User: The target is a response regulator receiver protein from Desulfobulbaceae.

Target sequence: MAKNVLIVEDEKLIGLMLAENVKELGCRVIGVVTNGQAAVRAVRNERPDAILMDISLDGTVDGIETARMIKAEGDIPILFFTGYQDPDLLSRADAVKPVGIVDKLDTTENIREAIRALLR

Starting nanobody, numbered sequentially: ELQLVESGGGLVQAGGSLTVSCAASGRTISIYLMGWSRQAPGKERELVAVIYPDGNKYYADTVKGRFTISRDNAKNTLYLQMNSLKPEDTAMYYCAAVQRRSKSSEYWGQGTQVTVSG

Predicted structure:
């Protein structure tokens, strides 16, 4: 059974790259949303099996707080993506108990393996 | 203020080859994640290929083995070599760049049209 994946990413090129990797792994992308409020709404409406989440979303709610809000309403696996490895940010993200935290600019092999682990 | 200008598009017969280029100005491209996307009429924009600052490359399954992305840092230019073209490759091809950092900027060109006949 193909898994339904939500992508939360405000950079279009990165969102397209993540969507392609999800599809290549045999899963369905139910949406690519660009902010935390849209992500929470999408989860409530469509209930994805997994979420790819940008830590540094623009707006009033960052990706870490967005993930916390989502997990408070139901246990959904989350993989975080970050464009910058700030120790404080990583510590906050880890407290949400994500499947992993991956650099957006890591090797394609590492990114794909992290998505595969999320979807297992 | 990175600016991206695509060129080299045109009409080509199925099975033929074409190279499109993306000339960058304002900043050097060596530190950017860069890529090509395409959009056919009535369809969503889709990823074609990405090249990372370290030179690592990623291709959509639909173009693997046929397309090659490359970068010439001295000319500040990104390339997409397209071989074994199919009518399904007909689209507007867009160059893009993403700067690595916590509040990264995303830059896009205006596109170059590739039309594959036959």
């Amino acid at each position: 059974m193909a898994k339904n994946v939500l992508i939360v990413e405000d950079e279009k090129l990165i969102g397209l790259m993540l969507a392609e990797n999800v599809k290549e792994l045999g899963c369905r992308v139910i949406g690519v949303v660009t902010n935390g409020q849209a992500a929470v709404r999408a989860v409530r409406n469509e209930r994805p099996d997994a979420i790819l989440m940008d830590i540094s979303l623009d707006g009033t709610v960052d990706g870490i707080e967005t993930a916390r809000m989502i997990k408070a309403e139901g246990d959904i696996p989350i993989l975080f993506f970050t464009g910058y490895q700030d120790p404080d940010l990583l510590s906050r993200a880890d407290a949400v108990k994500p499947v992993g935290i991956v650099d957006k600019l890591d090797t394609t092999e590492n990114i794909r393996e992290a998505i595969r682990a999320l979807l297992r | 203020e990175l600016q991206l200008v695509e060129s080299g598009g045109g009409l080509v017969q199925a099975g033929g080859s074409l190279t499109v280029s993306c000339a960058a100005s304002g900043r050097t491209i060596s530190i950017y994640l860069m890529g090509w996307s395409r959009q056919a009429p009535g369809k969503e924009r889709e990823l074609v290929a990405v090249i990372y600052p370290d030179g690592n490359k990623y291709y959509a399954d639909t173009v693997k083995g046929r397309f090659t992305i490359s970068r010439d840092n001295a000319k500040n230019t990104l390339y997409l070599q397209m071989n074994s073209l199919k009518p399904e490759d007909t689209a507007m091809y867009y160059c893009a760049a993403v700067q690595r950092r916590s509040k990264s900027s995303e830059y896009w060109g205006q596109g170059t049209q590739v039309t594959v006949s036959g």

Advisor: All structures and binding effects here are a prediction model's presumably reasonable guesses, not measurements.

User: What do the binder substitutions L33I and G35H do?

Advisor: In CDR1, L33 rests against target L13 and L105, while G35 grazes L13. The mutant is far inferior by the score, with no reliable pose. Histidine may crowd the target, though either substitution could be responsible. The starting design remains the incumbent, the best so far and the base for further substitutions.

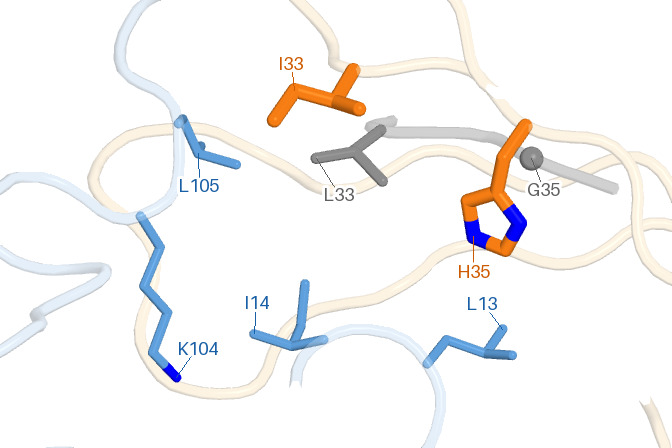
L33I and G35H appear near target L13 and L105, with old side chains gray, new ones orange and target residues blue. The close-ups each come from a single predicted structure, whose polar contacts are dashed; the discussion ignores those that don't recur across predictions.

User: And Y58R with E106Q?

Advisor: Y58 touches target E20, N21, T108 and R112 and hydrogen-bonds to E24; binder E106 bonds to the target backbone at K12 and L13. The pair is predicted to diminish binding. Q106 preserves those bonds. R58 forms a salt bridge with target E24, but repulsion from nearby R112 may outweigh it.

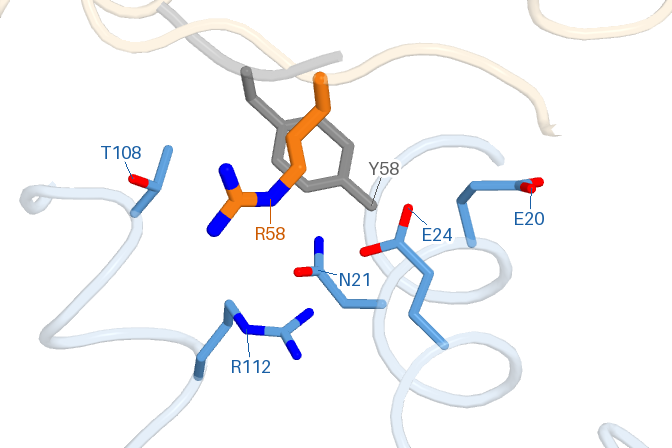
Y58R is shown with target E24 and R112.

User: What about N56S and R101G?

Advisor: N56 only brushes target T107, and R101 target G83 and Y84. The change is predicted to be neutral. Neither replacement makes firm contact, suggesting that little is at stake.

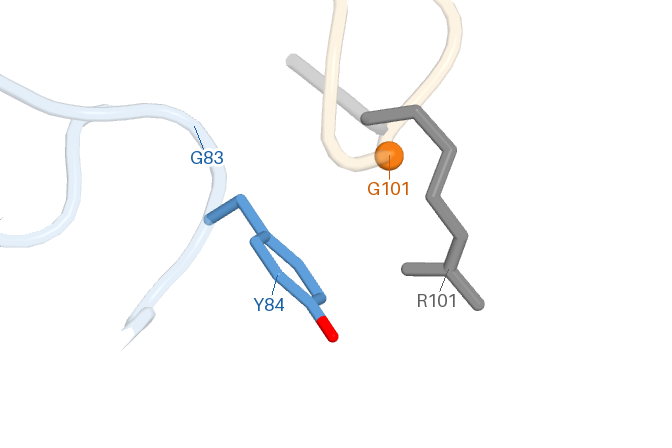
R101G appears beside target G83 and Y84.

User: How about Y58L with R101S?

Advisor: Y58 spans the target patch around E20, E24 and R112, while R101 is peripheral. This mutant is a better predicted binder and becomes the incumbent. L58 touches only target E20, which binder L47 and D61 now also engage; S101 stays peripheral. The smaller leucine may let the framework settle against that helix, though its effect is not isolated.

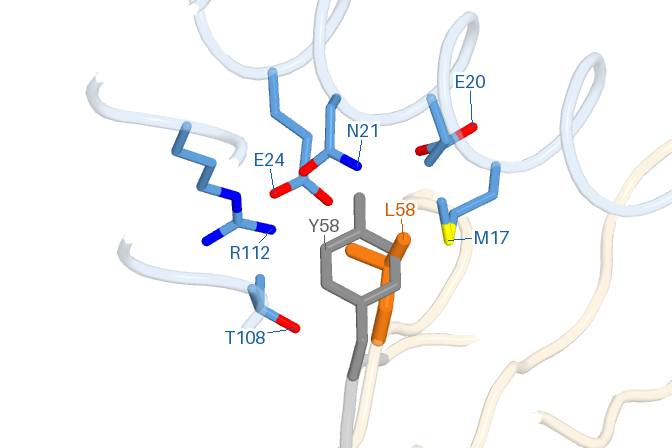
Y58L is drawn with target E20, E24 and R112.

User: What follows from G35S, R100T and S104G?

Advisor: G35 skims target L13. In CDR3, R100 pairs with target D103 and touches L105, while S104 meets target E11. The combination is predicted to be deleterious. S35 contacts L13 and G104's backbone bonds to E11, but T100 loses the salt bridge, a plausible cost despite new bridges from binder K103.

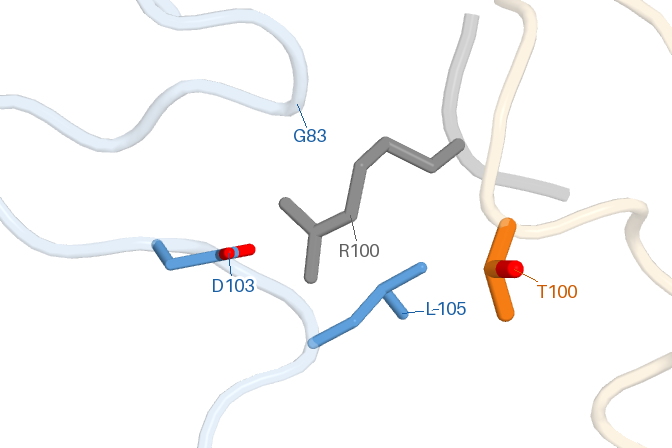
R100T appears with target D103 and L105.

User: And R100M, S101H and S105H?

Advisor: R100 bridges to target D103, S101 grazes target G83, and S105 has a backbone hydrogen bond with target E11. The result is a poorer predicted binder. M100 lies against target I14, K104 and L105, and both histidines make scant contact. Added packing apparently cannot replace the lost polar bonds.

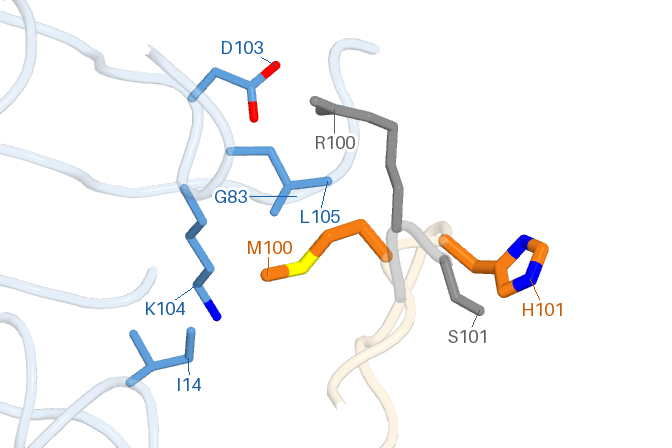
R100M and S101H are shown near target G83, D103 and L105.

User: What of S102P with E106D?

Advisor: S102 leans on target Y84, and E106 holds the target backbone at K12 and L13. By the score, little changes, so the incumbent stays. Proline retains the Y84 contact and aspartate the hydrogen bonds, which probably explains the tolerance.

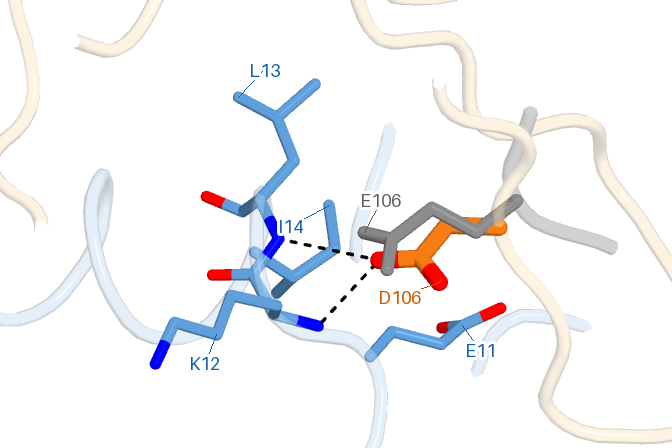
E106D is drawn beside target E11, K12 and L13.

User: How do L58W and Y59H fare?

Advisor: L58 sits against target E20, which Y59 only brushes. They are predicted to diminish binding. W58 reaches target L16 and E20, H59 has no stable contact, and binder L47 and D61 lose their hold on E20. Tryptophan's bulk may displace the framework.

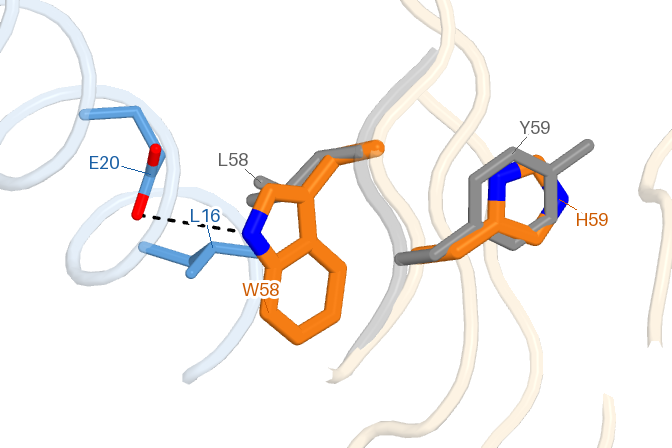
L58W and Y59H appear near target L16 and E20, with the old binder overlaid on the new pose.

User: And Y52P, L58F and S102T?

Advisor: Y52 covers target M17, D106, T108 and I111; L58 meets target E20, and S102 target Y84. The mutant is about level by the score and is not kept. P52 retains only M17 and T102 keeps Y84, while F58 spreads over target M17, E20 and N21, perhaps offsetting the lost tyrosine.

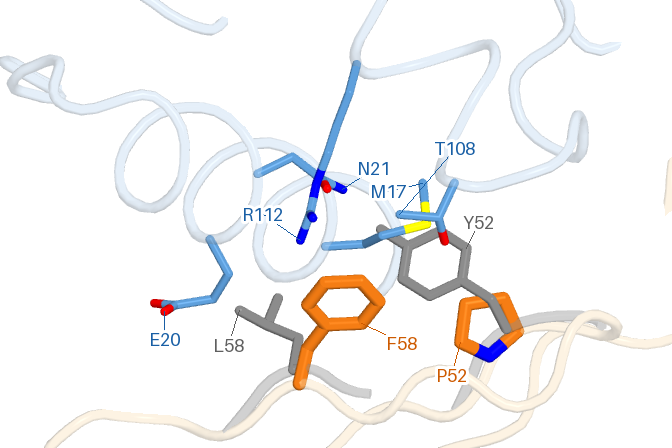
L58F and Y52P appear with target M17, E20 and N21, with the old binder overlaid on the new pose.

User: What about L33N, G35S and Y52F?

Advisor: L33 contacts target M17 and L105, G35 borders target L13, and Y52 reaches from target M17 to I111. The predicted effect is strongly deleterious, and no dependable pose emerges. Polar asparagine may suit this greasy patch poorly, but the three effects cannot be separated.

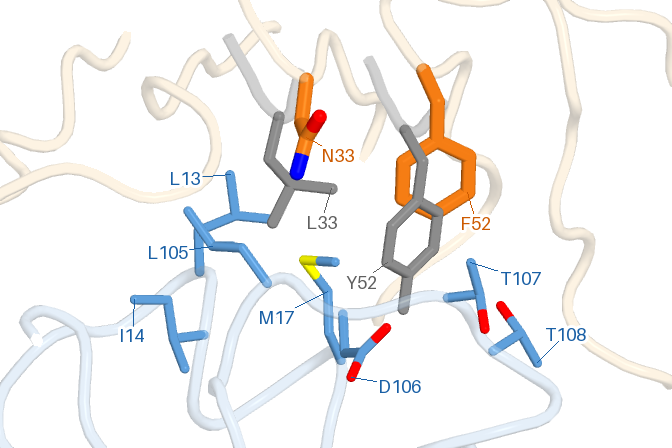
Y52F and L33N are shown with target M17, L105 and T108.

User: Do I31T, K103H and S104N change anything?

Advisor: I31 and K103 have no lasting contacts, and S104 touches target E11. The set is predicted to be neutral. T31 stays clear while H103 and N104 merely graze E11, so these side chains seem to contribute little.

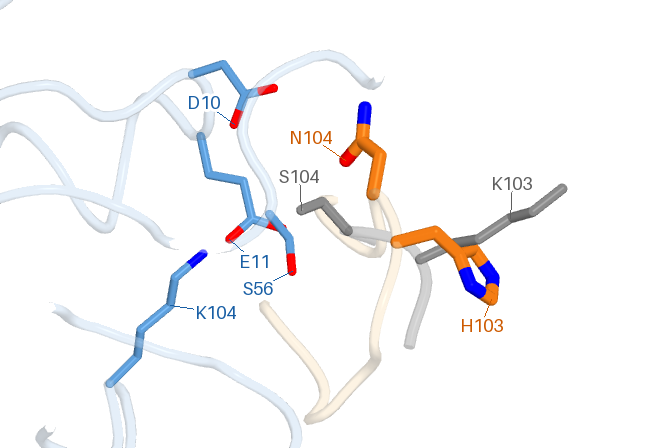
S104N and K103H appear near target D10 and E11.

User: And V50Y with A96V?

Advisor: V50 lightly touches target L13 and M17, and A96 sits against L13. This is a far poorer predicted binder, with no trustworthy placement. Both side chains grow, probably overfilling the space around L13.

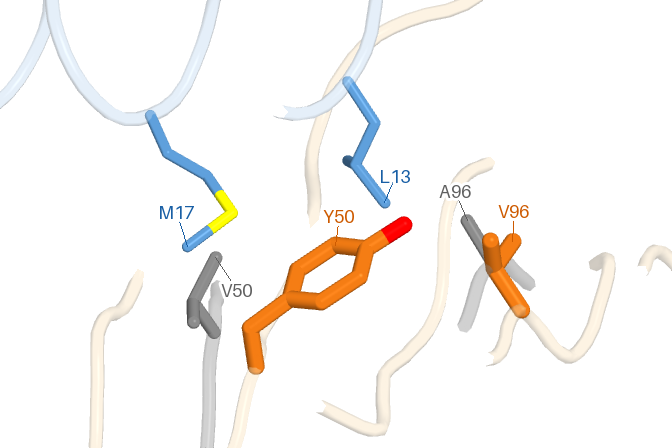
V50Y and A96V are drawn with target L13 and M17.

User: What happens with M34W, L58K and R100Y?

Advisor: M34 skims target L13, L58 meets target E20, and R100 pairs with target D103. The mutant is inferior by the score. W34 makes no steady contact. K58 bridges to target E24 but, like arginine earlier, approaches R112. Y100 bonds to the backbone of target G83 and gives up D103. Either charge change could be costly.

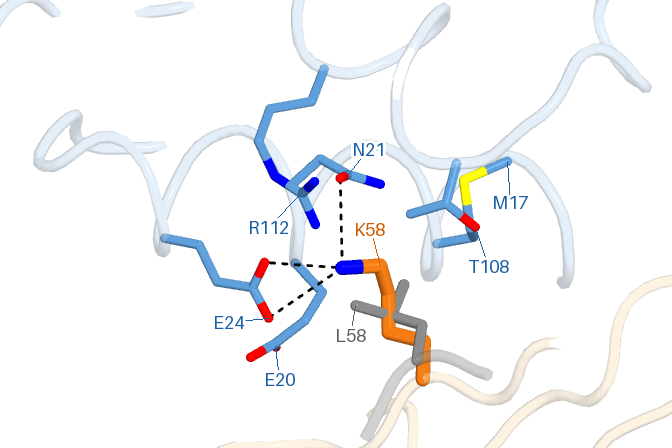
L58K appears among target N21, E24 and R112.

User: How about L33F, P53Y and S102P?

Advisor: L33 touches target M17 and L105, P53 has no stable partner, and S102 meets target Y84. Together they are predicted to boost binding, giving a new incumbent. F33 adds target L13 and I14, Y53 reaches L105, and P102 keeps Y84. Fuller coverage of the hydrophobic patch is the likely reason, since S102P also occurs in a neutral mutant.

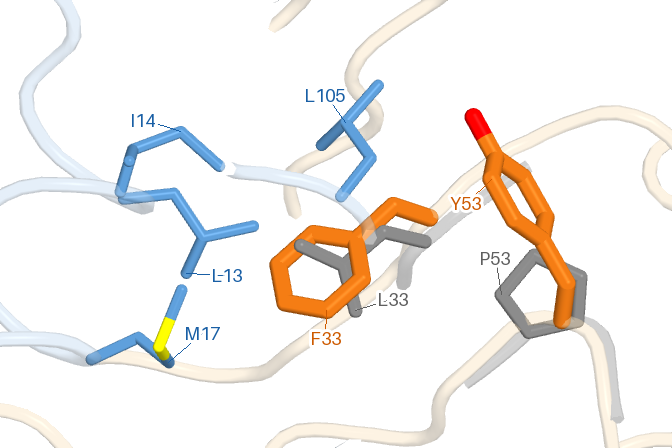
L33F and P53Y are shown with target L13, I14, M17 and L105.

User: And M34F, V50R and Y59R?

Advisor: V50 now rests on target L13, which M34 grazes; Y59 brushes target E20 and E24. They are predicted to diminish binding sharply. R50 scarcely reaches target M17, F34 and R59 lack steady partners, and binder Y53 and L58 lose their packing. A long, charged residue at 50 probably disrupts the hydrophobic center.

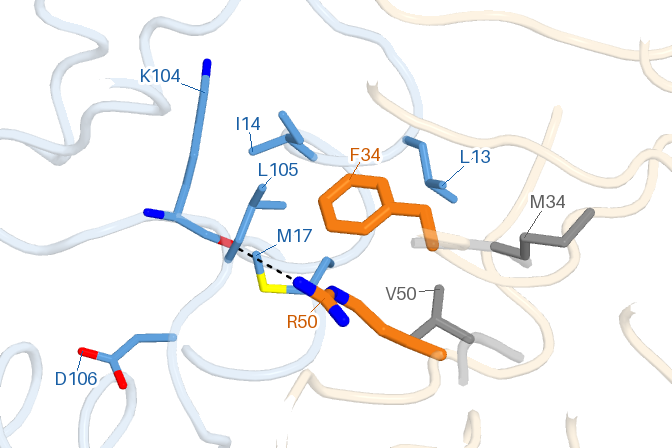
V50R and M34F appear with target L13 and M17.

User: What do G35M, Y59F and K103V give?

Advisor: G35 lies at the edge of target L13, Y59 skims target E20 and E24, and K103 has no regular partner. The mutant is far inferior by the score and cannot be placed confidently. Methionine may not fit where glycine does.

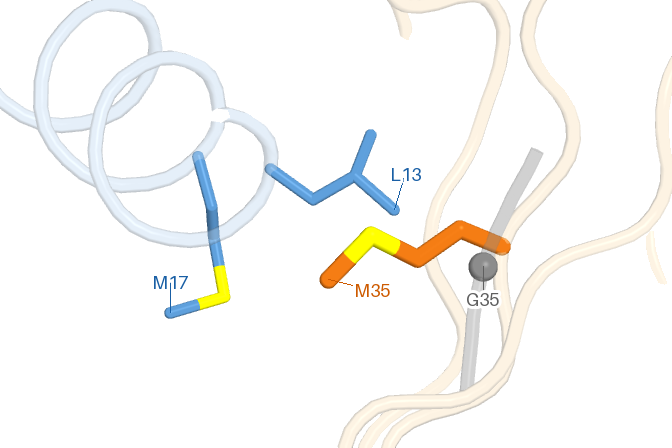
G35M is drawn near target L13 and M17.

User: And G35L with S104H?

Advisor: G35 just reaches target L13, and S104 target E11 and K104. The pair is predicted to be highly deleterious, leaving the pose uncertain. Crowding at 35 is the likelier cause, as every mutant with a large residue there fares similarly.

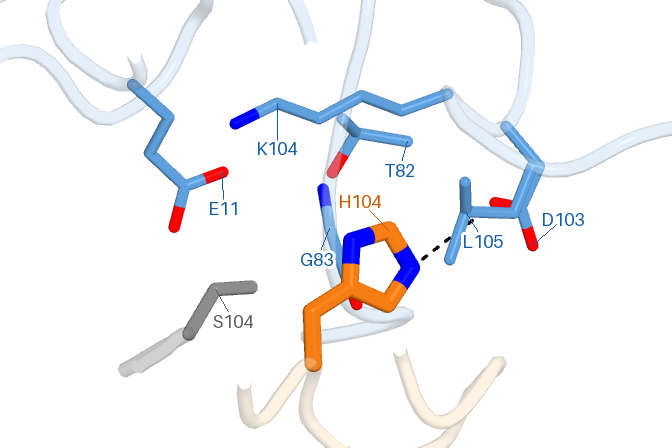
S104H appears beside target E11 and K104.

User: What about D54S and N56D?

Advisor: In CDR2, D54 grazes target T107 and N56 has no steady contact. This mutant is superior by the score and becomes the incumbent. S54 hydrogen-bonds to the backbone of target D106, while D56 touches target T107 and bonds to the backbone of T108. Binder Y53 gains a backbone bond with target L105. Moving the carboxylate may let it cap the helix starting at T108.

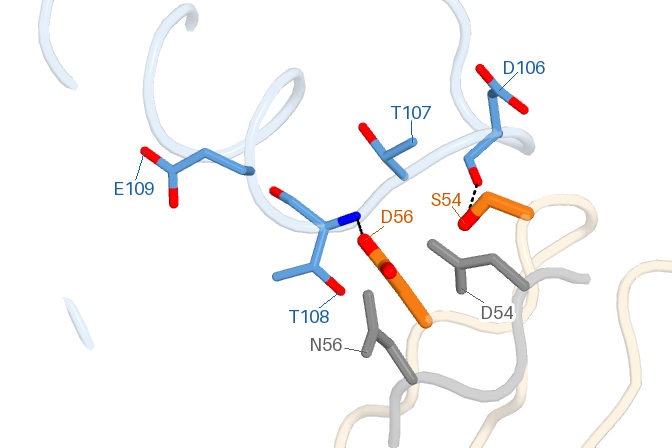
N56D and D54S are shown with target D106, T107 and T108.

User: Which design is best overall, and what does this target want?

Advisor: The best carries L33F, P53Y, D54S, N56D, Y58L, R101S and S102P. It is a far better predicted binder than the start, with a confidently modelled interface.

Final sequence: ELQLVESGGGLVQAGGSLTVSCAASGRTISIYFMGWSRQAPGKERELVAVIYYSGDKLYADTVKGRFTISRDNAKNTLYLQMNSLKPEDTAMYYCAAVQRSPKSSEYWGQGTQVTVSG

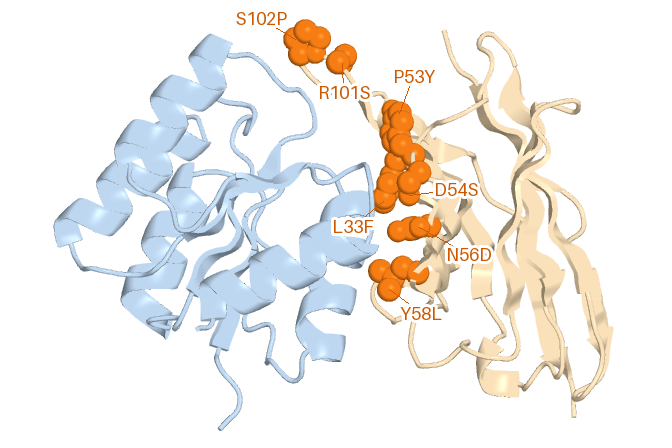
The final complex shows the target in pale blue, the binder in pale orange and the substituted side chains as orange spheres.

The predictions favor covering target L13, I14, M17 and L105 with aromatics at binder 33, 52 and 53, supported by compact V50, A96 and V98, with glycine at 35. Around this center, they favor binder S54, D56 and E106 bonding to target backbone, R100 pairing with target D103, and leucine at 58 against target E20. Framework L47 and W108 add packing, while binder 101 to 104 appear more tolerant.

They disfavor bulk at binder 35, 50 and 96, a polar residue at 33, positive charge at 50 or 58, tryptophan at 58, and loss of R100. Because every mutant combines substitutions, these individual preferences remain inferences.